# Nanobody variants against a UPF0102 protein

The target is the UPF0102 protein OPIT5_02655, from unclassified Opitutaceae.

Target sequence: MRLMKNASRRIDAPSSPARARGDIGEQAAADYLRAKGYRILARNWRNPADRREELDLICDDAGIIVFVEVKTRAATALVPGYHAVSRAKKLVLRRACRAWLHGCDPRPDHYRFDIVDVAMTRSNTVVDVFHYECIPLF

Starting nanobody, numbered sequentially: EVQLQASGGGLVQPGGSLRLSCAASGIILDNYIVSWYRQAPGKQREVVATIFSSDFRHYQDSVEGRFTISRDMAKNTVYLQMNSLKPEDTAVYFCNAFHSGYYDIDYWGQGTQVTVSS

All structures and effects on binding here are computed estimates, and none has been tested experimentally.

## CDR3 and its neighbors

We begin in the binder's CDR3, with Asp104 to Ala and Asp106 to Pro. Predicted binding is much weaker than for the template, our best design so far. Asp104 forms salt bridges with the target's Arg34 and Arg43, while Asp106 has no stable contact. The variant cannot be placed reliably, so we can only infer a cause: alanine removes the charge, and proline may distort the loop.

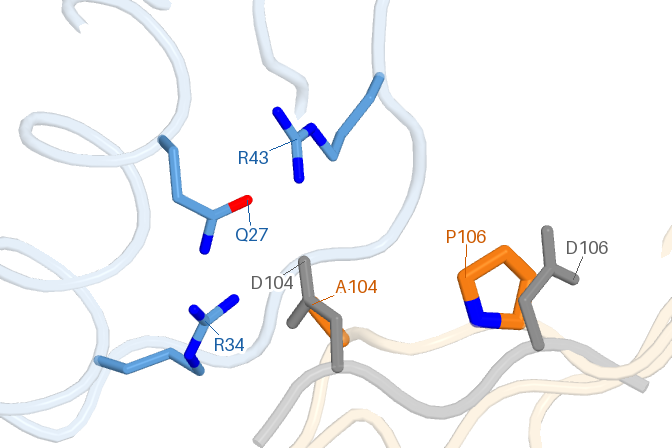
Asp104 to Ala and Asp106 to Pro near target Arg34 and Arg43, with old side chains gray, new ones orange and target residues blue. Throughout, dashed lines are the polar contacts of just the one model drawn; the text goes by what most predictions agree on, which may be fewer bonds.

Over in CDR2, we take Asp55 to Arg, His58 to Val and Tyr59 to Gln, for a large predicted loss. In the template, Asp55 only grazes the target, and Tyr59 makes a backbone hydrogen bond with target Gly103. His58 hydrogen-bonds to target Trp100 and lies against it, Gly103 and Cys104. Valine may be too short to cover that surface, though no dependable complex emerges to show it.

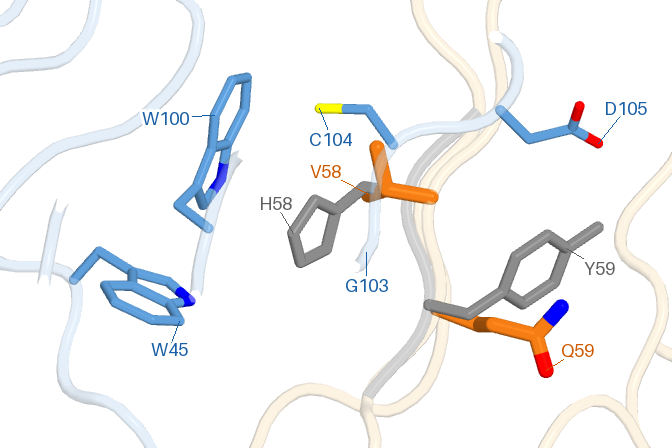
His58 to Val and Tyr59 to Gln, overlaid on the template near target Trp100 and Gly103.

Now try Phe56 to Trp in CDR2 and Gly101 to Trp in CDR3. The pair is expected to hurt badly. Phe56 rests on the target's Ile65, Cys104 and Pro108, and the backbone of Gly101 bonds to target Arg34. Either bulky tryptophan might crowd its site, but the variant's position is too uncertain to tell.

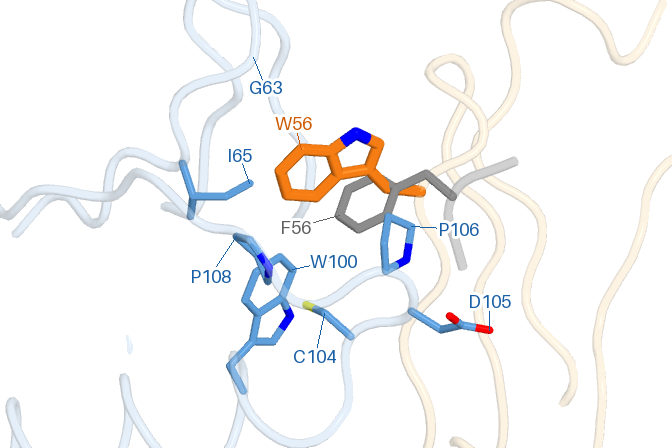
Phe56 to Trp, with target Ile65, Cys104 and Pro108.

With His58 to Phe and Gly101 to Glu, predicted affinity falls sharply. Phenylalanine keeps a ring beside target Trp100 but cannot hydrogen-bond through it. Glutamate might seem suited to target Arg34, yet it sacrifices glycine's backbone freedom. We have no trustworthy structure to separate these effects.

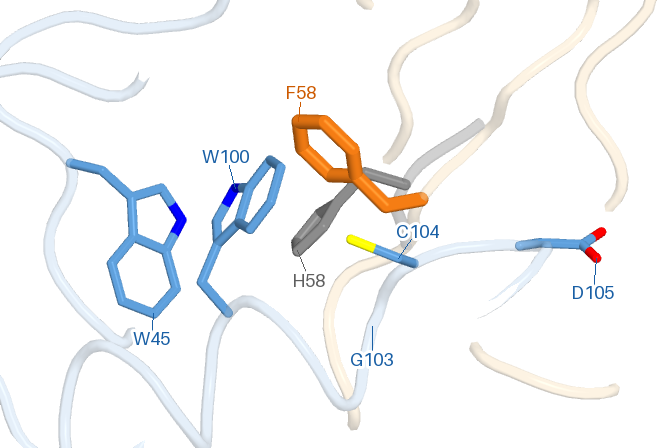
His58 to Phe, overlaid on the template near target Trp45 and Trp100.

His58 to Pro together with Asp104 to Gly is predicted to be very harmful. Proline constrains CDR2 and lacks the ring that meets target Trp100, while glycine leaves the two target arginines without their acidic partner. Both ends of the interface may suffer, and the binding mode is unresolved.

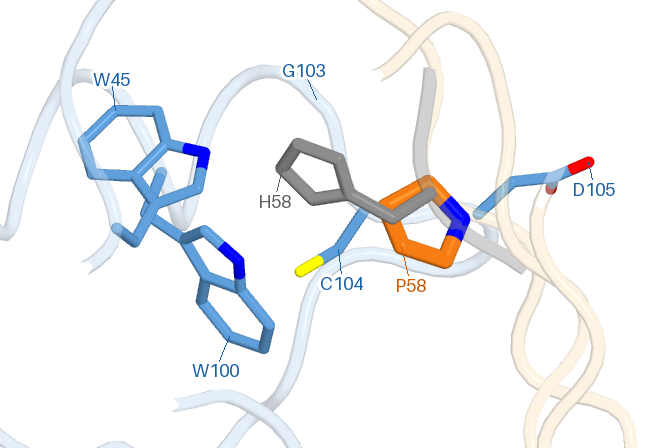
His58 to Pro, overlaid on the template near target Trp100 and Gly103.

## CDR1, CDR2 and the target's strands

Consider Ile33 to Trp in CDR1, with Phe56 to Val. Predicted binding weakens greatly. Ile33 sits against Arg39 and Leu41 on a target strand, where tryptophan may be too large, and valine offers less surface to target Cys104. These are guesses from shape, since the variant finds no convincing placement.

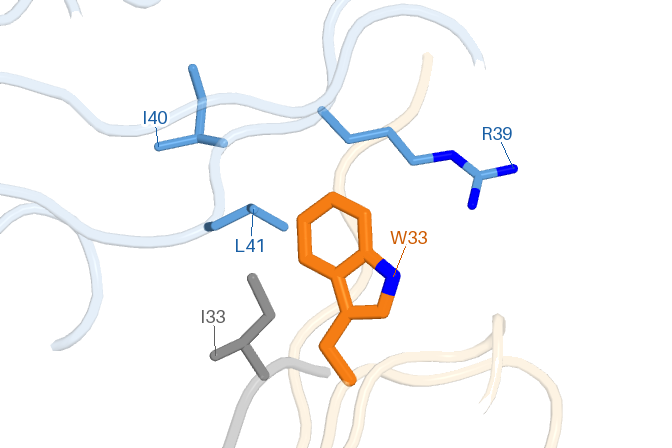
Ile33 to Trp, with target Arg39, Ile40 and Leu41.

Two CDR2 substitutions, Phe52 to Tyr and Asp55 to Ile, give a predicted loss. Tyrosine keeps the packing against target Leu41 and Trp100 and adds a hydrogen bond to Trp100, but the backbone bond to target Arg39 disappears. Ile55, like the aspartate, only brushes target Asp105 and Pro106.

Elsewhere, binder His58 loses a hydrogen bond to Trp100, binder Gln44 its bond to target Arg51, and binder Asp104 its bridge to Arg34. One new bond can come at the expense of several others.

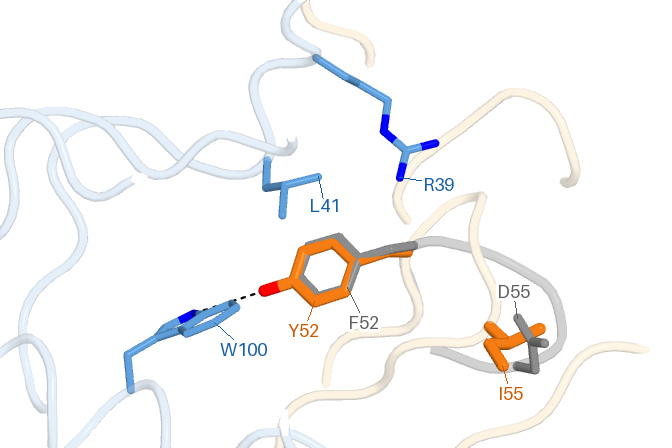
Phe52 to Tyr and Asp55 to Ile, with target Arg39, Leu41 and Trp100.

## The loops facing the target's arginines

What about Phe56 to Asn, Ser100 to Asp and Asp104 to Gln? Predicted affinity drops steeply, and the complex is poorly defined. Ser100, in the binder's CDR3, hydrogen-bonds to target Arg34 and touches Ile40. An acid there apparently cannot rescue a variant that neutralizes position 104 and also replaces the greasy ring at 56 with a polar group.

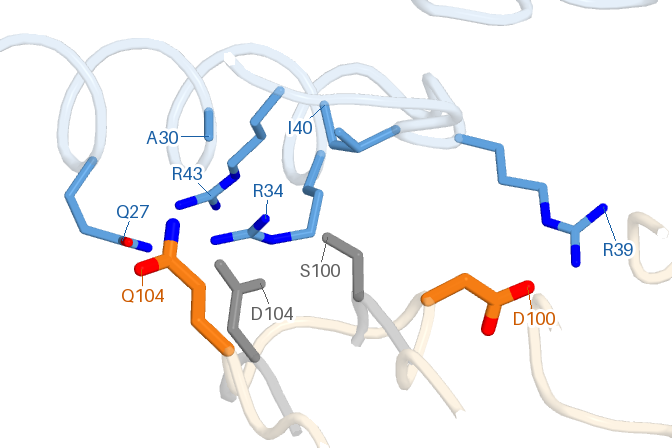
Asp104 to Gln and Ser100 to Asp, overlaid on the template near target Arg34, Ile40 and Arg43.

Asp104 to Asn with Asp106 to Arg is expected to hurt severely. Asparagine has nearly aspartate's shape but cannot make its salt bridges, and arginine adds positive charge to a loop facing target Arg34 and Arg43. Electrostatics is a plausible explanation, although no reliable structure supports it.

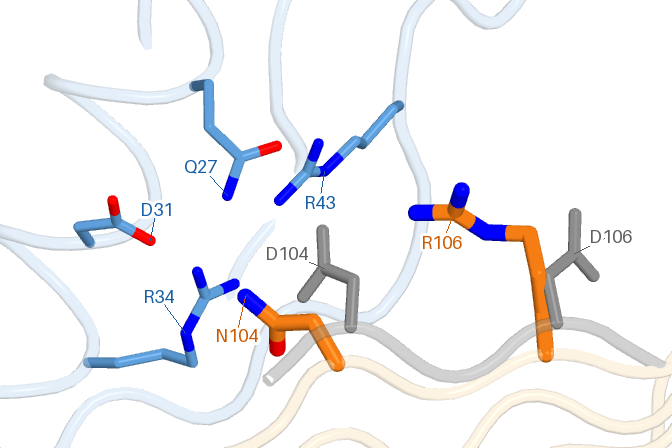
Asp104 to Asn and Asp106 to Arg, overlaid on the template near target Arg34 and Arg43.

## CDR2 and the target's tryptophans

Here we combine Tyr32 to Glu in CDR1 with His58 to Tyr and Asp106 to Trp. The result is a large predicted loss. Tyr32 merely skims target Arg39, and Asp106 has no regular partner, so His58, beside target Trp100, is the only substantial contact altered. With no credible complex, though, we cannot pin the loss on it.

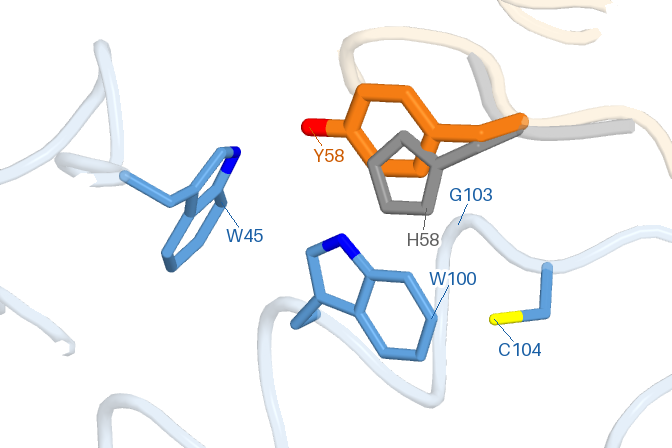
His58 to Tyr, overlaid on the template near target Trp45 and Trp100.

For Phe52 to Tyr, Arg57 to Lys and binder Ser100 to Val, predicted binding is far weaker. Arg57, in CDR2, pairs with target Asp105 through the backbone, which lysine could also do. Valine lacks serine's hydroxyl for Arg34, and Tyr52 has already appeared in a predicted loss. Either could matter, but the new contacts are unknown.

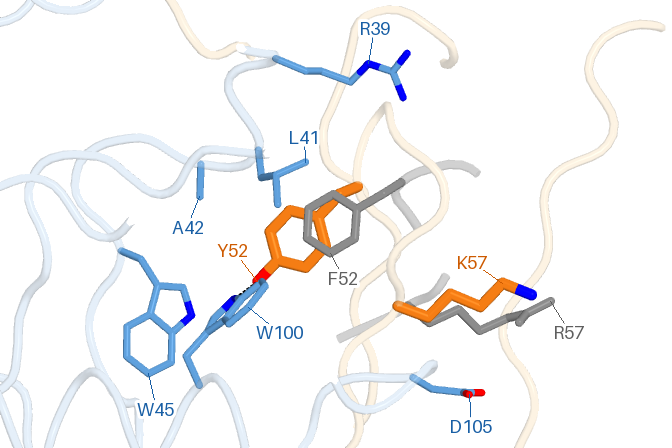
Phe52 to Tyr and Arg57 to Lys, with target Leu41, Trp100 and Asp105.

The combination of Ile33 to Asp, His58 to Arg and Gly101 to Glu is predicted to be strongly harmful. Aspartate puts a charge against target Leu41, glutamate may strain the backbone that meets Arg34, and arginine replaces the ring at target Trp100. The variant has no well-defined placement, so the blame stays shared.

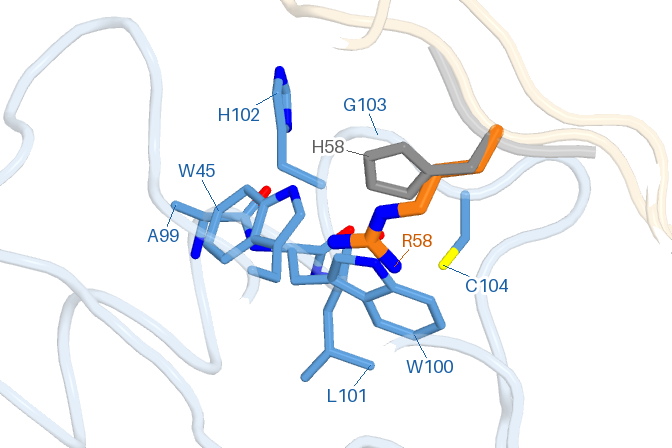
His58 to Arg, overlaid on the template near target Ala99 and Trp100.

Make Phe56 to Ser and Arg57 to Ser, and predicted affinity falls a long way. Serine can in principle keep the backbone bond to target Asp105, but it offers little nonpolar surface to Cys104. Lost packing is a reasonable inference, with no clear structure to check it against.

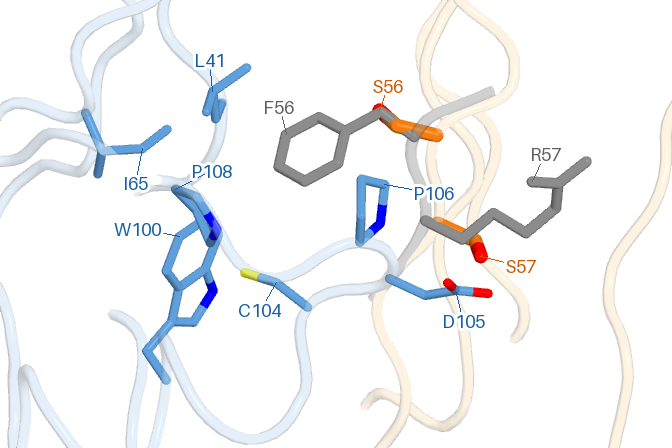
Phe56 to Ser and Arg57 to Ser, overlaid on the template near target Cys104 and Asp105.

Staying in CDR2, we take Asp55 to Ile, Phe56 to Leu and His58 to Arg. This is a large predicted gain, and the variant becomes the template. The nanobody shifts on the target. Arg58 still lies against target Trp100, Gly103 and Cys104, now reaches Trp45, and hydrogen-bonds to the backbone of Ala99 and Trp100. Leu56 keeps only the contact with Cys104, and Ile55 remains peripheral.

In the framework, Gln44 gives up its bond to target Arg51, and Gln60 leaves target Pro48. Arginine's longer reach may outweigh these losses, but no substitution is isolated. Notice that Ile55 and Arg58 each appeared earlier in a predicted loss, with different companions.

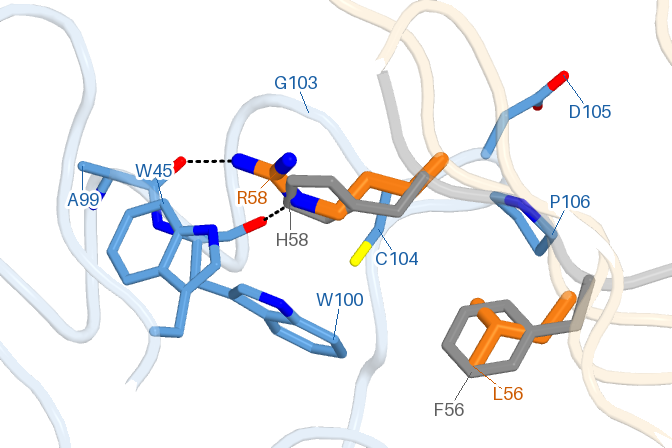
His58 to Arg and Phe56 to Leu, with target Trp45, Ala99, Trp100 and Cys104.

## The edges of CDR3 and the CDR2 contact

On this template, Phe98 to Tyr and Tyr107 to His, both in CDR3, are predicted to be harmless but no help, so we keep neither. Position 98 grazes target Ile40 before and after, with tyrosine also brushing Arg43. Position 107 trades a faint contact with target Ser8 for one with Ala7. The nanobody moves, but these marginal contacts seem to matter little.

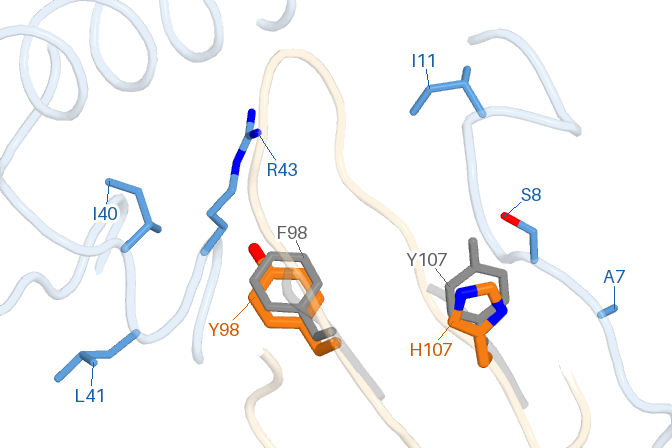
Tyr107 to His and Phe98 to Tyr, with target Ala7, Ser8, Ile40 and Arg43.

Arg58 to Tyr, with Ile105 to Val in the binder's CDR3, is expected to help, and both pass into the template. Tyr58 packs against target Trp45, Trp100 and Gly103, without arginine's hydrogen bonds or its contact with Cys104. Val105 just brushes target Ala7, where isoleucine brushed Arg10 and Ile11.

The nanobody shifts again, bringing framework Gln44 against target Arg51, and framework Glu46 and Val47 against target Pro48. An aromatic ring beside two tryptophans, plus this wider footprint, may explain the gain. Since Tyr58 also featured in a large predicted loss, its value probably depends on the rest of the design.

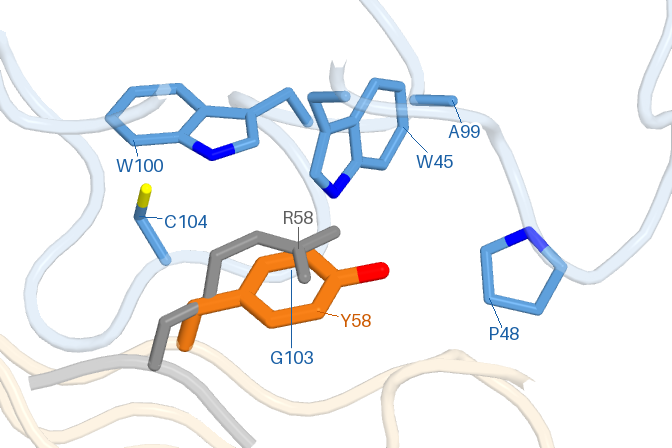
Arg58 to Tyr, with target Trp45, Trp100 and Gly103.

Now we change Asn31 to Arg in CDR1, Leu56 to Arg in CDR2 and Tyr102 to Val in CDR3. Predicted binding is much weaker, and the template stands. Position 31 has no lasting contact either way, and position 102 still only skims target Arg34. Arg56 gains a salt bridge with target Asp60 but leaves Cys104, and as the nanobody moves, its Val47 loses target Pro48. The bridge apparently does not repay the lost packing, although the other substitutions may contribute.

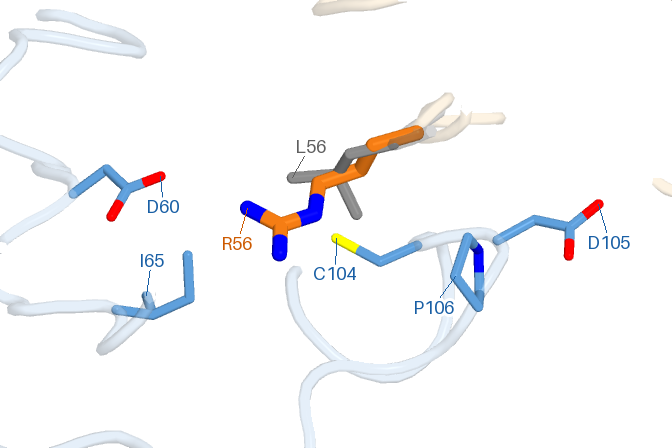
Leu56 to Arg, with target Asp60 and Cys104.

## What the target asks of a binder

The best design carries Asp55 to Ile, Phe56 to Leu, His58 to Tyr and Ile105 to Val. Its predicted binding is much stronger than the starting nanobody's, and its interface is modeled with confidence.

Its sequence: EVQLQASGGGLVQPGGSLRLSCAASGIILDNYIVSWYRQAPGKQREVVATIFSSILRYYQDSVEGRFTISRDMAKNTVYLQMNSLKPEDTAVYFCNAFHSGYYDVDYWGQGTQVTVSS

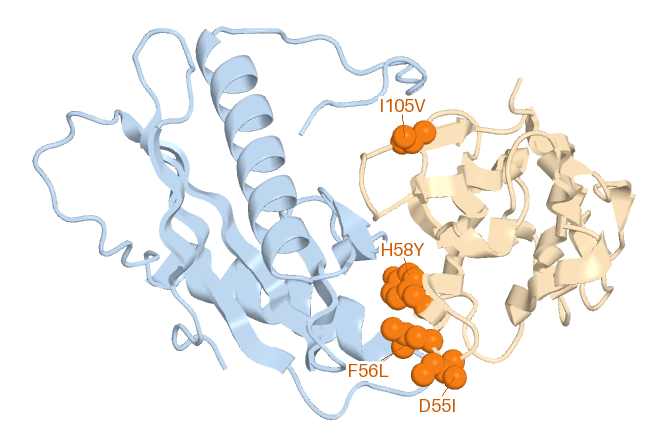
The final complex, target pale blue and binder pale orange, with side chains that differ from the start as orange spheres.

In CDR2, the predictions favor a long or aromatic side chain at 58 that reaches both target Trp45 and Trp100, with tyrosine in the best combination. They favor leucine at 56 against target Cys104, while the backbones of binder residues 57 and 59 pair with target Asp105 and Gly103. Nonpolar Ile33 and Phe52 cover target Leu41, and framework residues 44 to 47 and 60 extend the interface to target Pro48 and Arg51.

In CDR3, they favor Asp104 facing target Arg34 and Arg43, with small Ser100 and Gly101 offering their backbones to Arg34. Binder Phe98 and Ser100 rest on target Ile40.

The predictions argue against neutralizing binder position 104, enlarging Gly101, replacing Ile33 with something bulky or charged, or making position 56 polar. Every variant here carries several substitutions, so these preferences are inferred from combinations, and a residue that fares poorly in one may deserve another try.